Editing a helical minibinder against a PucR helix-turn-helix protein

We begin with a 63-residue minibinder of three helices, set against a PucR C-terminal helix-turn-helix domain-containing protein from Actinomycetes. Its first helix lies along a largely helical surface of the target, and its third helix adds support from the side. All the structures and binding effects we discuss are predictions from a model, and none is an experimental result.

The target sequence is MAIGRPQPGPGGVVQSYEEALNALELAERLGLDDPVLRAADLLVYPVLTRDRQAMADLVLGTLGPLTTARGGAEPLLDTLTAYFDSGCVAAEAARRLSLSVRAMTYRLDRIHKLTGANPADPAHRYMLQTAVIGARLLGWPAKDL

The starting design is SNSEEADRLARIIIILVGGLMGYHMKRAPPSELERKERYFEELEKAAEENDAERAVAIYDAFL

Computed backbone of the complex, before any changes:
Amino acid sequence: MAIGRPQPGPGGVVQSYEEALNALELAERLGLDDPVLRAADLLVYPVLTRDRQAMADLVLGTLGPLTTARGGAEPLLDTLTAYFDSGCVAAEAARRLSLSVRAMTYRLDRIHKLTGANPADPAHRYMLQTAVIGARLLGWPAKDL
Amino acid sequence: SNSEEADRLARIIIILVGGLMGYHMKRAPPSELERKERYFEELEKAAEENDAERAVAIYDAFL
């Protein structure tokens, strides 16, 4: 029944409950049966559970500076998510966010200046993608890491 | 479709493994760098095949 696995410790019950809700939400969005739920449980959660501290450090070290932006980190995280989901095509990401290309480019430049990593540079892209995925999985910045 | 969704999940897992391996390389003692670096070639092969189970196994051995 429980899709998420409990972790030992003071926050384990709360984290397990949130993991179960996230897995159920993913399954509903994808319209998938039990094999996908088992795959997510077998592959994603062991990685997250085994190395949660490294993932948290990676997220904070890479994206932490975004919290200094006016309006907080969330708008810039949404920008990165749309950018990577669009195949790193600024015009397509702008369309998905209902922004002009100029506004999109400005946001990408802000991310570059704050993090020191240019989302458009293939050499920086991999770490930024990892950090954005990690932030989503850990619930950051809504949840402190 | 189910096949596209499974492929997307596999890519996410492979990205996570690669990023975590990179994070650890920056912190690895010099004596482990050559051993750990070899796993990046194996991860590249898993990524070409979109094989998330292989990627997770590589990560476990990398650590």

On the binder's first helix, Ile12, Ile15 and Leu16 gather around target Ile133, while Ile13 meets target Leu43 and Val44. Farther along, binder Leu20 and Tyr23 cover the area around target Ala54. Binder His24 and Tyr59 hydrogen-bond to target Asp51, and binder Asp60 pairs with target Arg50. Every edit is made to the binder, and each design is built on and compared with the best so far, which we call the baseline.

Our first design changes Ile12 to Glu, and it is predicted to bind more tightly. The isoleucine rested against target Ile133. Glutamate keeps that contact and adds a salt bridge to target Arg136, although it also approaches the like charge of target Asp85. With charged neighbours so close, this spot probably suits a polar tip better than pure hydrocarbon. Glu12 enters the baseline.

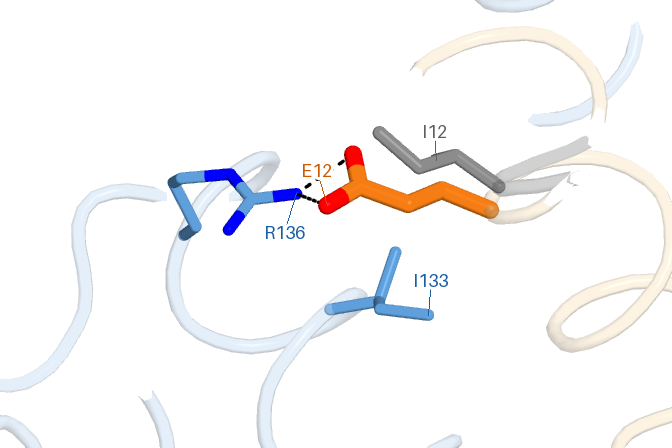
Ile12 to Glu, with the old side chain in gray, the new one in orange, and target Ile133 and Arg136 in blue. In every panel, a dashed line is a polar contact in that particular model; a bond that most other predictions lack is treated as absent in the text.

Next we change Glu12 to Gln and Ile15 to Gln. This design is predicted to bind more weakly. Gln12 stays on target Ile133 but gives up the salt bridge. Gln15 still meets target Tyr126 and Ile133 and hydrogen-bonds to Thr130, but it lacks isoleucine's packing against target Gln129 and the backbone hydrogen bond to Thr130. An amide may be a poor substitute in such a well-packed position, though this pair alone cannot assign the blame. We keep the baseline.

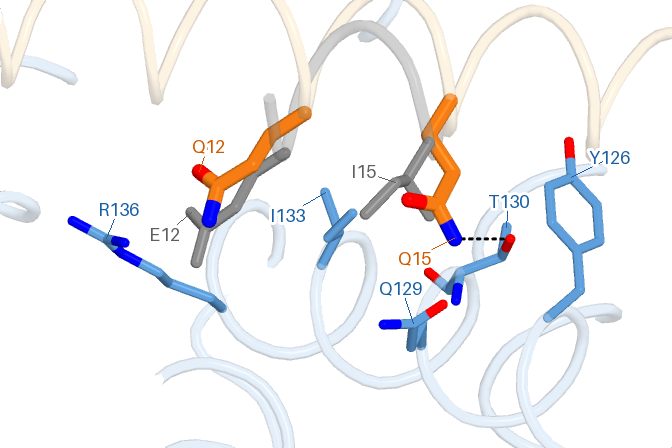
Ile15 to Gln and Glu12 to Gln, with target Tyr126, Gln129, Thr130, Ile133 and Arg136.

With Leu16 to Thr and Leu63 to Glu, the prediction is much weaker binding. Leu16 reached target Met55, whereas the shorter threonine only grazes Met55, Thr130 and Ile133. At the binder's tail, Leu63 leaned on target Arg50, and its replacement brings a negative charge near target Asp51. Binder Ile15 also loses its backbone hydrogen bond to target Tyr126. Poorer packing and repulsion could both contribute, and neither edit is kept.

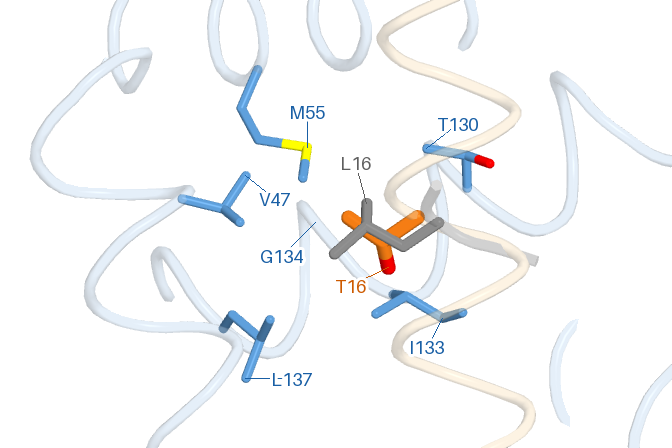
Leu16 to Thr among target Val47, Met55, Thr130, Ile133 and Leu137.

Now take Arg8 to Trp with Glu12 to Leu, a design predicted to bind far more weakly. Binder Arg8 formed a salt bridge with target Asp85, as Glu12 did with target Arg136. Both are lost, leaving tryptophan against target Leu32 and leucine against Ile133. Binder Ile15 also loses its hold on target Tyr126, and binder Leu16 its contact with target Met55. Greasy side chains seem ill suited to this charged patch, and the baseline stands.

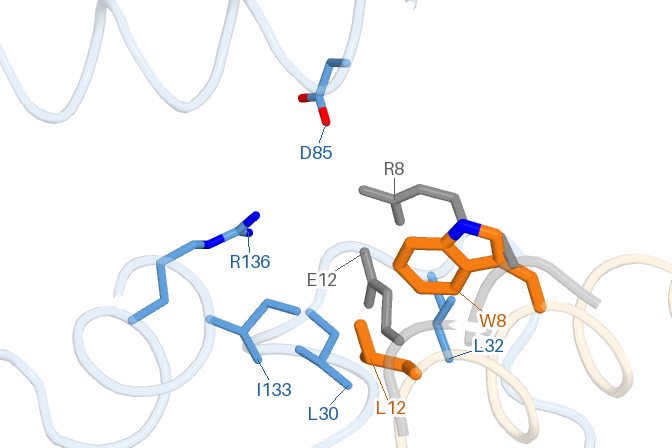
Arg8 to Trp and Glu12 to Leu, with target Leu30, Leu32, Asp85, Ile133 and Arg136.

Changing Glu12 to Ile and Leu16 to Phe makes predicted binding much weaker. The phenylalanine keeps target Met55 and also reaches Val47, Leu48, Ile133 and Leu137, but position 12 loses its salt bridge and binder Glu53 leaves target Leu43. We already expect a cost from restoring Ile12. The size of the drop suggests that the ring fits poorly too, despite touching more of the target. We take neither edit forward.

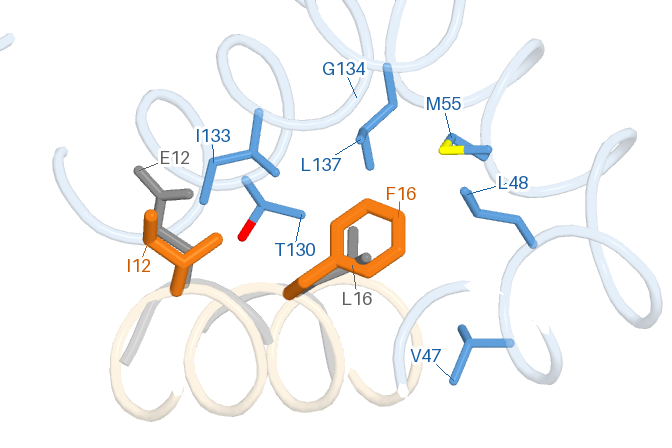
Leu16 to Phe and Glu12 to Ile, with target Val47, Leu48, Met55, Ile133 and Leu137.

The next design pairs Leu9 to Ile with Ser31 to Lys, and is predicted to bind about as tightly as the baseline. The binder shifts on the target, yet isoleucine meets target Ala40 as leucine did. Position 31, on the binder's second helix, makes no lasting contact with either side chain. The baseline is unchanged.

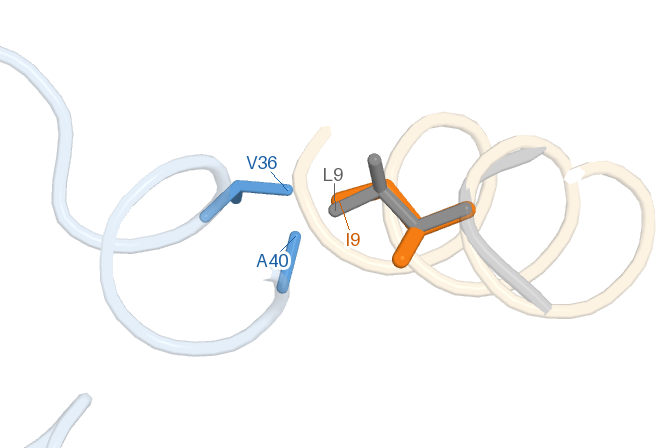
Leu9 to Ile beside target Val36 and Ala40, with the old binder overlaid on the new pose.

When we change Leu16 to Tyr and Glu53 to Arg, the design is predicted to bind far more weakly. Tyrosine touches target Leu48, Thr130 and Ile133 as well as Met55. On the third helix, position 53 trades packing against target Leu43 for a salt bridge to target Asp41. The binder moves, losing the backbone hydrogen bond from its Ile15 to target Tyr126 and the contact of its Leu20 with target Met55. A bulky ring with a hydroxyl may sit badly in this hydrophobic site, though either edit could drive the movement. Both are dropped.

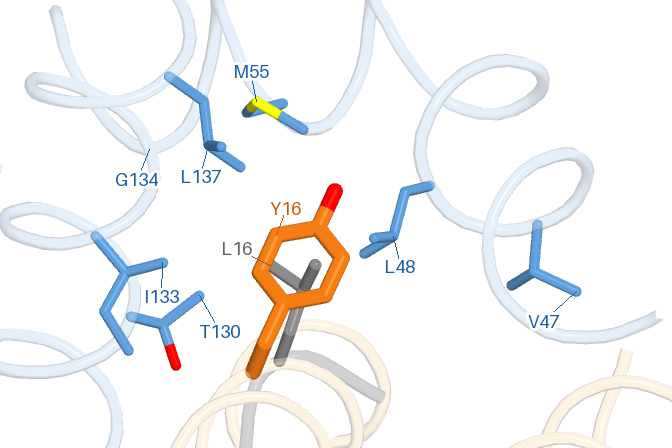
Leu16 to Tyr among target Val47, Leu48, Met55, Thr130 and Ile133.

Now consider Tyr23 to Phe with Asp60 to Leu, which is predicted to bind more tightly. Phenylalanine preserves the ring's packing against target Ala54, Asp57 and Leu58, without the hydrogen bond to Asp57. Position 60 exchanges its salt bridge to target Arg50 for contact with target Pro46. Elsewhere, binder Arg27 pairs with target Asp57, and binder Leu16 and Leu63 reach target Ile133 and Asp51, respectively. Polar contacts must compete with water, so the ones given up may have been worth little. We cannot separate the edits, and both join the baseline.

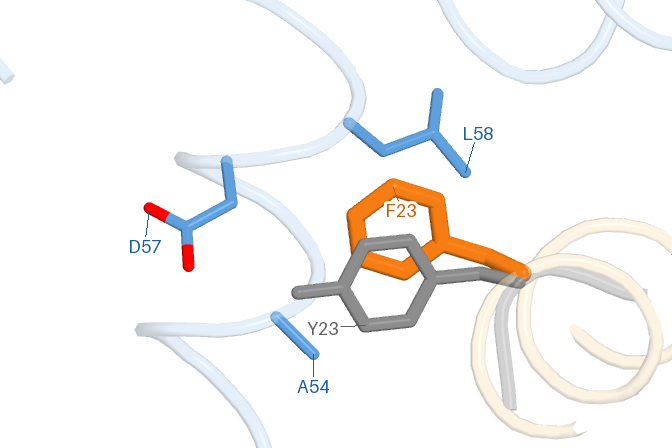
Tyr23 to Phe, with target Ala54, Asp57 and Leu58.

Leu9 to Val leaves predicted binding essentially unchanged. The smaller side chain touches target Leu37 in place of Ala40, and the salt bridge from binder Arg27 to target Asp57 disappears. This position seems tolerant of different aliphatic shapes. We retain Leu9.

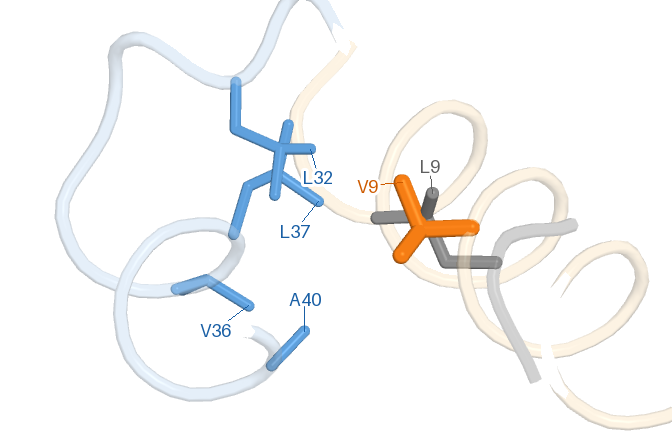
Leu9 to Val near target Leu32, Val36, Leu37 and Ala40.

For Gly22 to Ile together with Glu41 to Lys, the prediction is tighter binding. Glycine had no lasting contact, while isoleucine extends from the first helix onto target Tyr126. Position 41, on the second helix, has no steady partner on the target before or after, and binder Arg27 loses its bridge to target Asp57. New packing and better helix formation than glycine offers are plausible reasons, though the charge reversal may matter too. Both edits go forward.

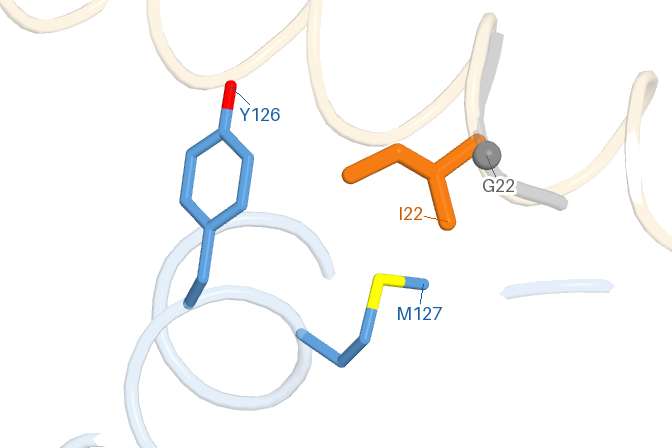
Gly22 to Ile beside target Tyr126 and Met127.

Here is Glu12 to Gln on its own, predicted to bind about as tightly as the baseline. Contact with target Ile133 survives, while the attraction to target Arg136 and the repulsion from Asp85 both go, perhaps cancelling out. That points to Gln15 as the likelier cause of the earlier double-glutamine loss, although the baseline has changed since. Glu12 stays.

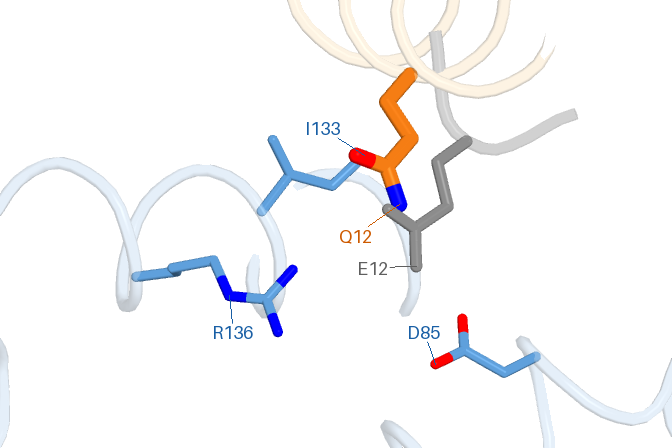
Glu12 to Gln, with target Asp85, Ile133 and Arg136.

Shortening Glu5 to Asp and Glu12 to Asp makes little difference to predicted binding. Binder residue 5 no longer reaches target Leu37, and residue 12 keeps target Ile133 but loses Arg136. Again the salt bridge looks dispensable when position 12 remains polar. We hold to the baseline.

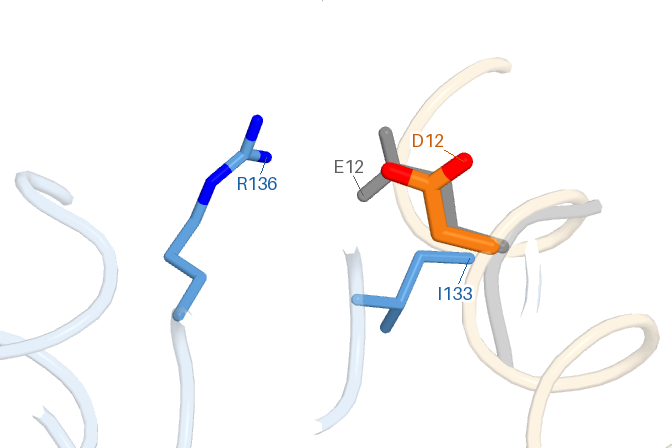
Glu12 to Asp, with target Ile133 and Arg136.

On the third helix we change Tyr59 to Phe, and predicted binding stays about level. The ring still lies against target Val47 and Asp51, its hydrogen bond to Asp51 is gone, and binder Val17 gains contact with target Val47. The hydroxyl apparently adds little overall. Tyr59 remains.

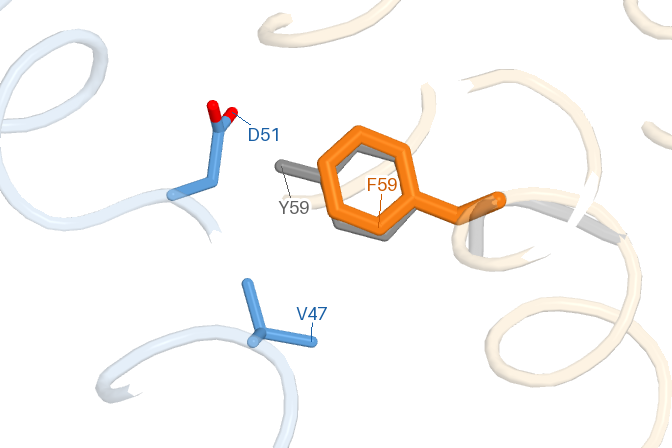
Tyr59 to Phe beside target Val47 and Asp51, with the old binder overlaid on the new pose.

A design combining Glu53 to Lys and Val56 to Trp is predicted to bind more weakly. Lysine gives up glutamate's contact with target Leu43. Tryptophan settles against target Val47, which valine only brushed, but binder Ile13 parts from target Ala40 and binder Leu60 from target Pro46. The large ring may be displacing its neighbours. Neither edit is kept.

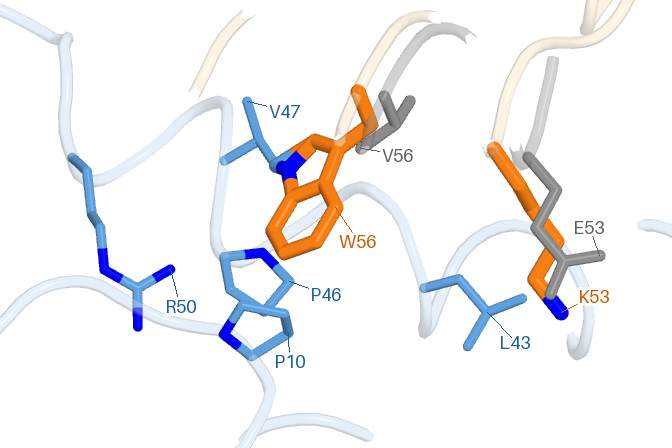
Val56 to Trp and Glu53 to Lys, with target Pro10, Leu43, Pro46, Val47 and Arg50.

Val56 to Trp alone also gives weaker predicted binding, so the loss does not require the lysine. The ring meets target Pro46 and Val47, and binder Ile22 gains target Met127. However, binder Ile13 again leaves target Ala40, and the backbone hydrogen bonds from binder Ile15 to target Thr130 and binder Gly19 to target Tyr126 are lost. Bulk on the third helix appears to unseat the first. We keep Val56.

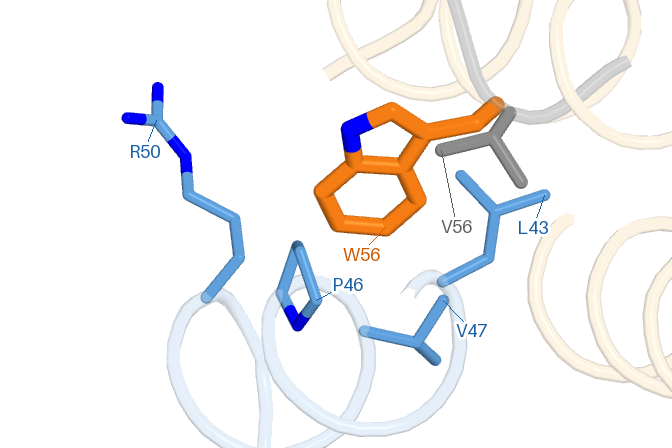
Val56 to Trp, with target Leu43, Pro46, Val47 and Arg50.

With Gly19 to Asn and Leu63 to Val, the design is predicted to bind much more weakly. Asparagine hydrogen-bonds to target Thr130, replacing glycine's backbone bond to Tyr126. Binder Ile15 loses its backbone bonds to both of those residues, along with its packing against target Gln129. Val63 only skims target Arg50 and Asp51, where leucine rested on Asp51, although binder Val56 gains target Val47. Glycine probably permits a close approach that asparagine obstructs, but the tail edit may share the cost. Both are set aside.

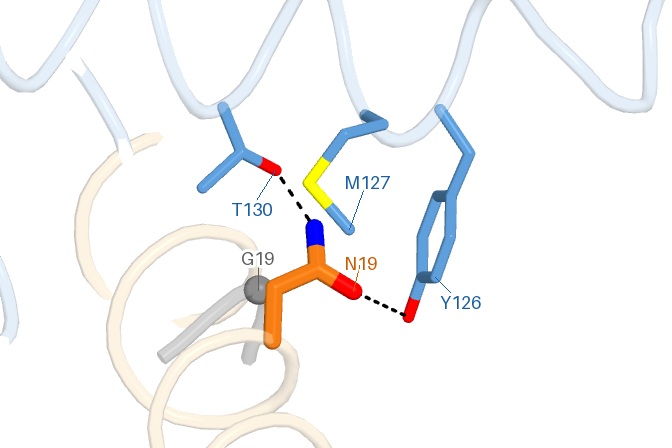
Gly19 to Asn, with target Tyr126, Met127 and Thr130.

The best design therefore carries Ile12 to Glu, Gly22 to Ile, Tyr23 to Phe, Glu41 to Lys and Asp60 to Leu. It is predicted to bind far more tightly than the starting design, and its interface is modelled with confidence.

Its sequence is SNSEEADRLAREIIILVGGLMIFHMKRAPPSELERKERYFKELEKAAEENDAERAVAIYLAFL

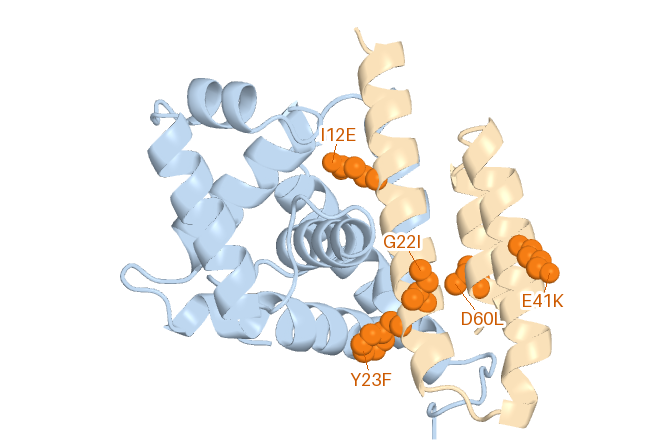
The whole final complex, with the target in pale blue, the binder in pale orange, and side chains that differ from the start as orange spheres.

So what does this target want from a binder? The predictions favor a closely seated first helix, with binder Ile13, Ile15, Leu16 and Leu20 supplying aliphatic packing, and the backbone at Ile15 and Gly19 bonding to the target's Tyr126 and Thr130 region. Leucine looks the best fit tried at binder position 16, and glycine at 19, though their replacements all came with other edits. Position 12 does best with a polar side chain, charged or neutral. Position 9 accepts several aliphatic residues, and the rings at 23 and 59 seem not to need a hydroxyl. Hydrophobic side chains at 22 and 60, reaching target Tyr126 and Pro46, each belong to a favored pair of edits.

The predictions argue against tryptophan at binder position 56 and, less directly, against glutamine at 15, a small polar or aromatic residue at 16, asparagine at 19, and hydrophobic replacements facing target Asp85 and Arg136. Above all, they favor adding contacts in ways that leave the first helix's packing and backbone hydrogen bonds in place.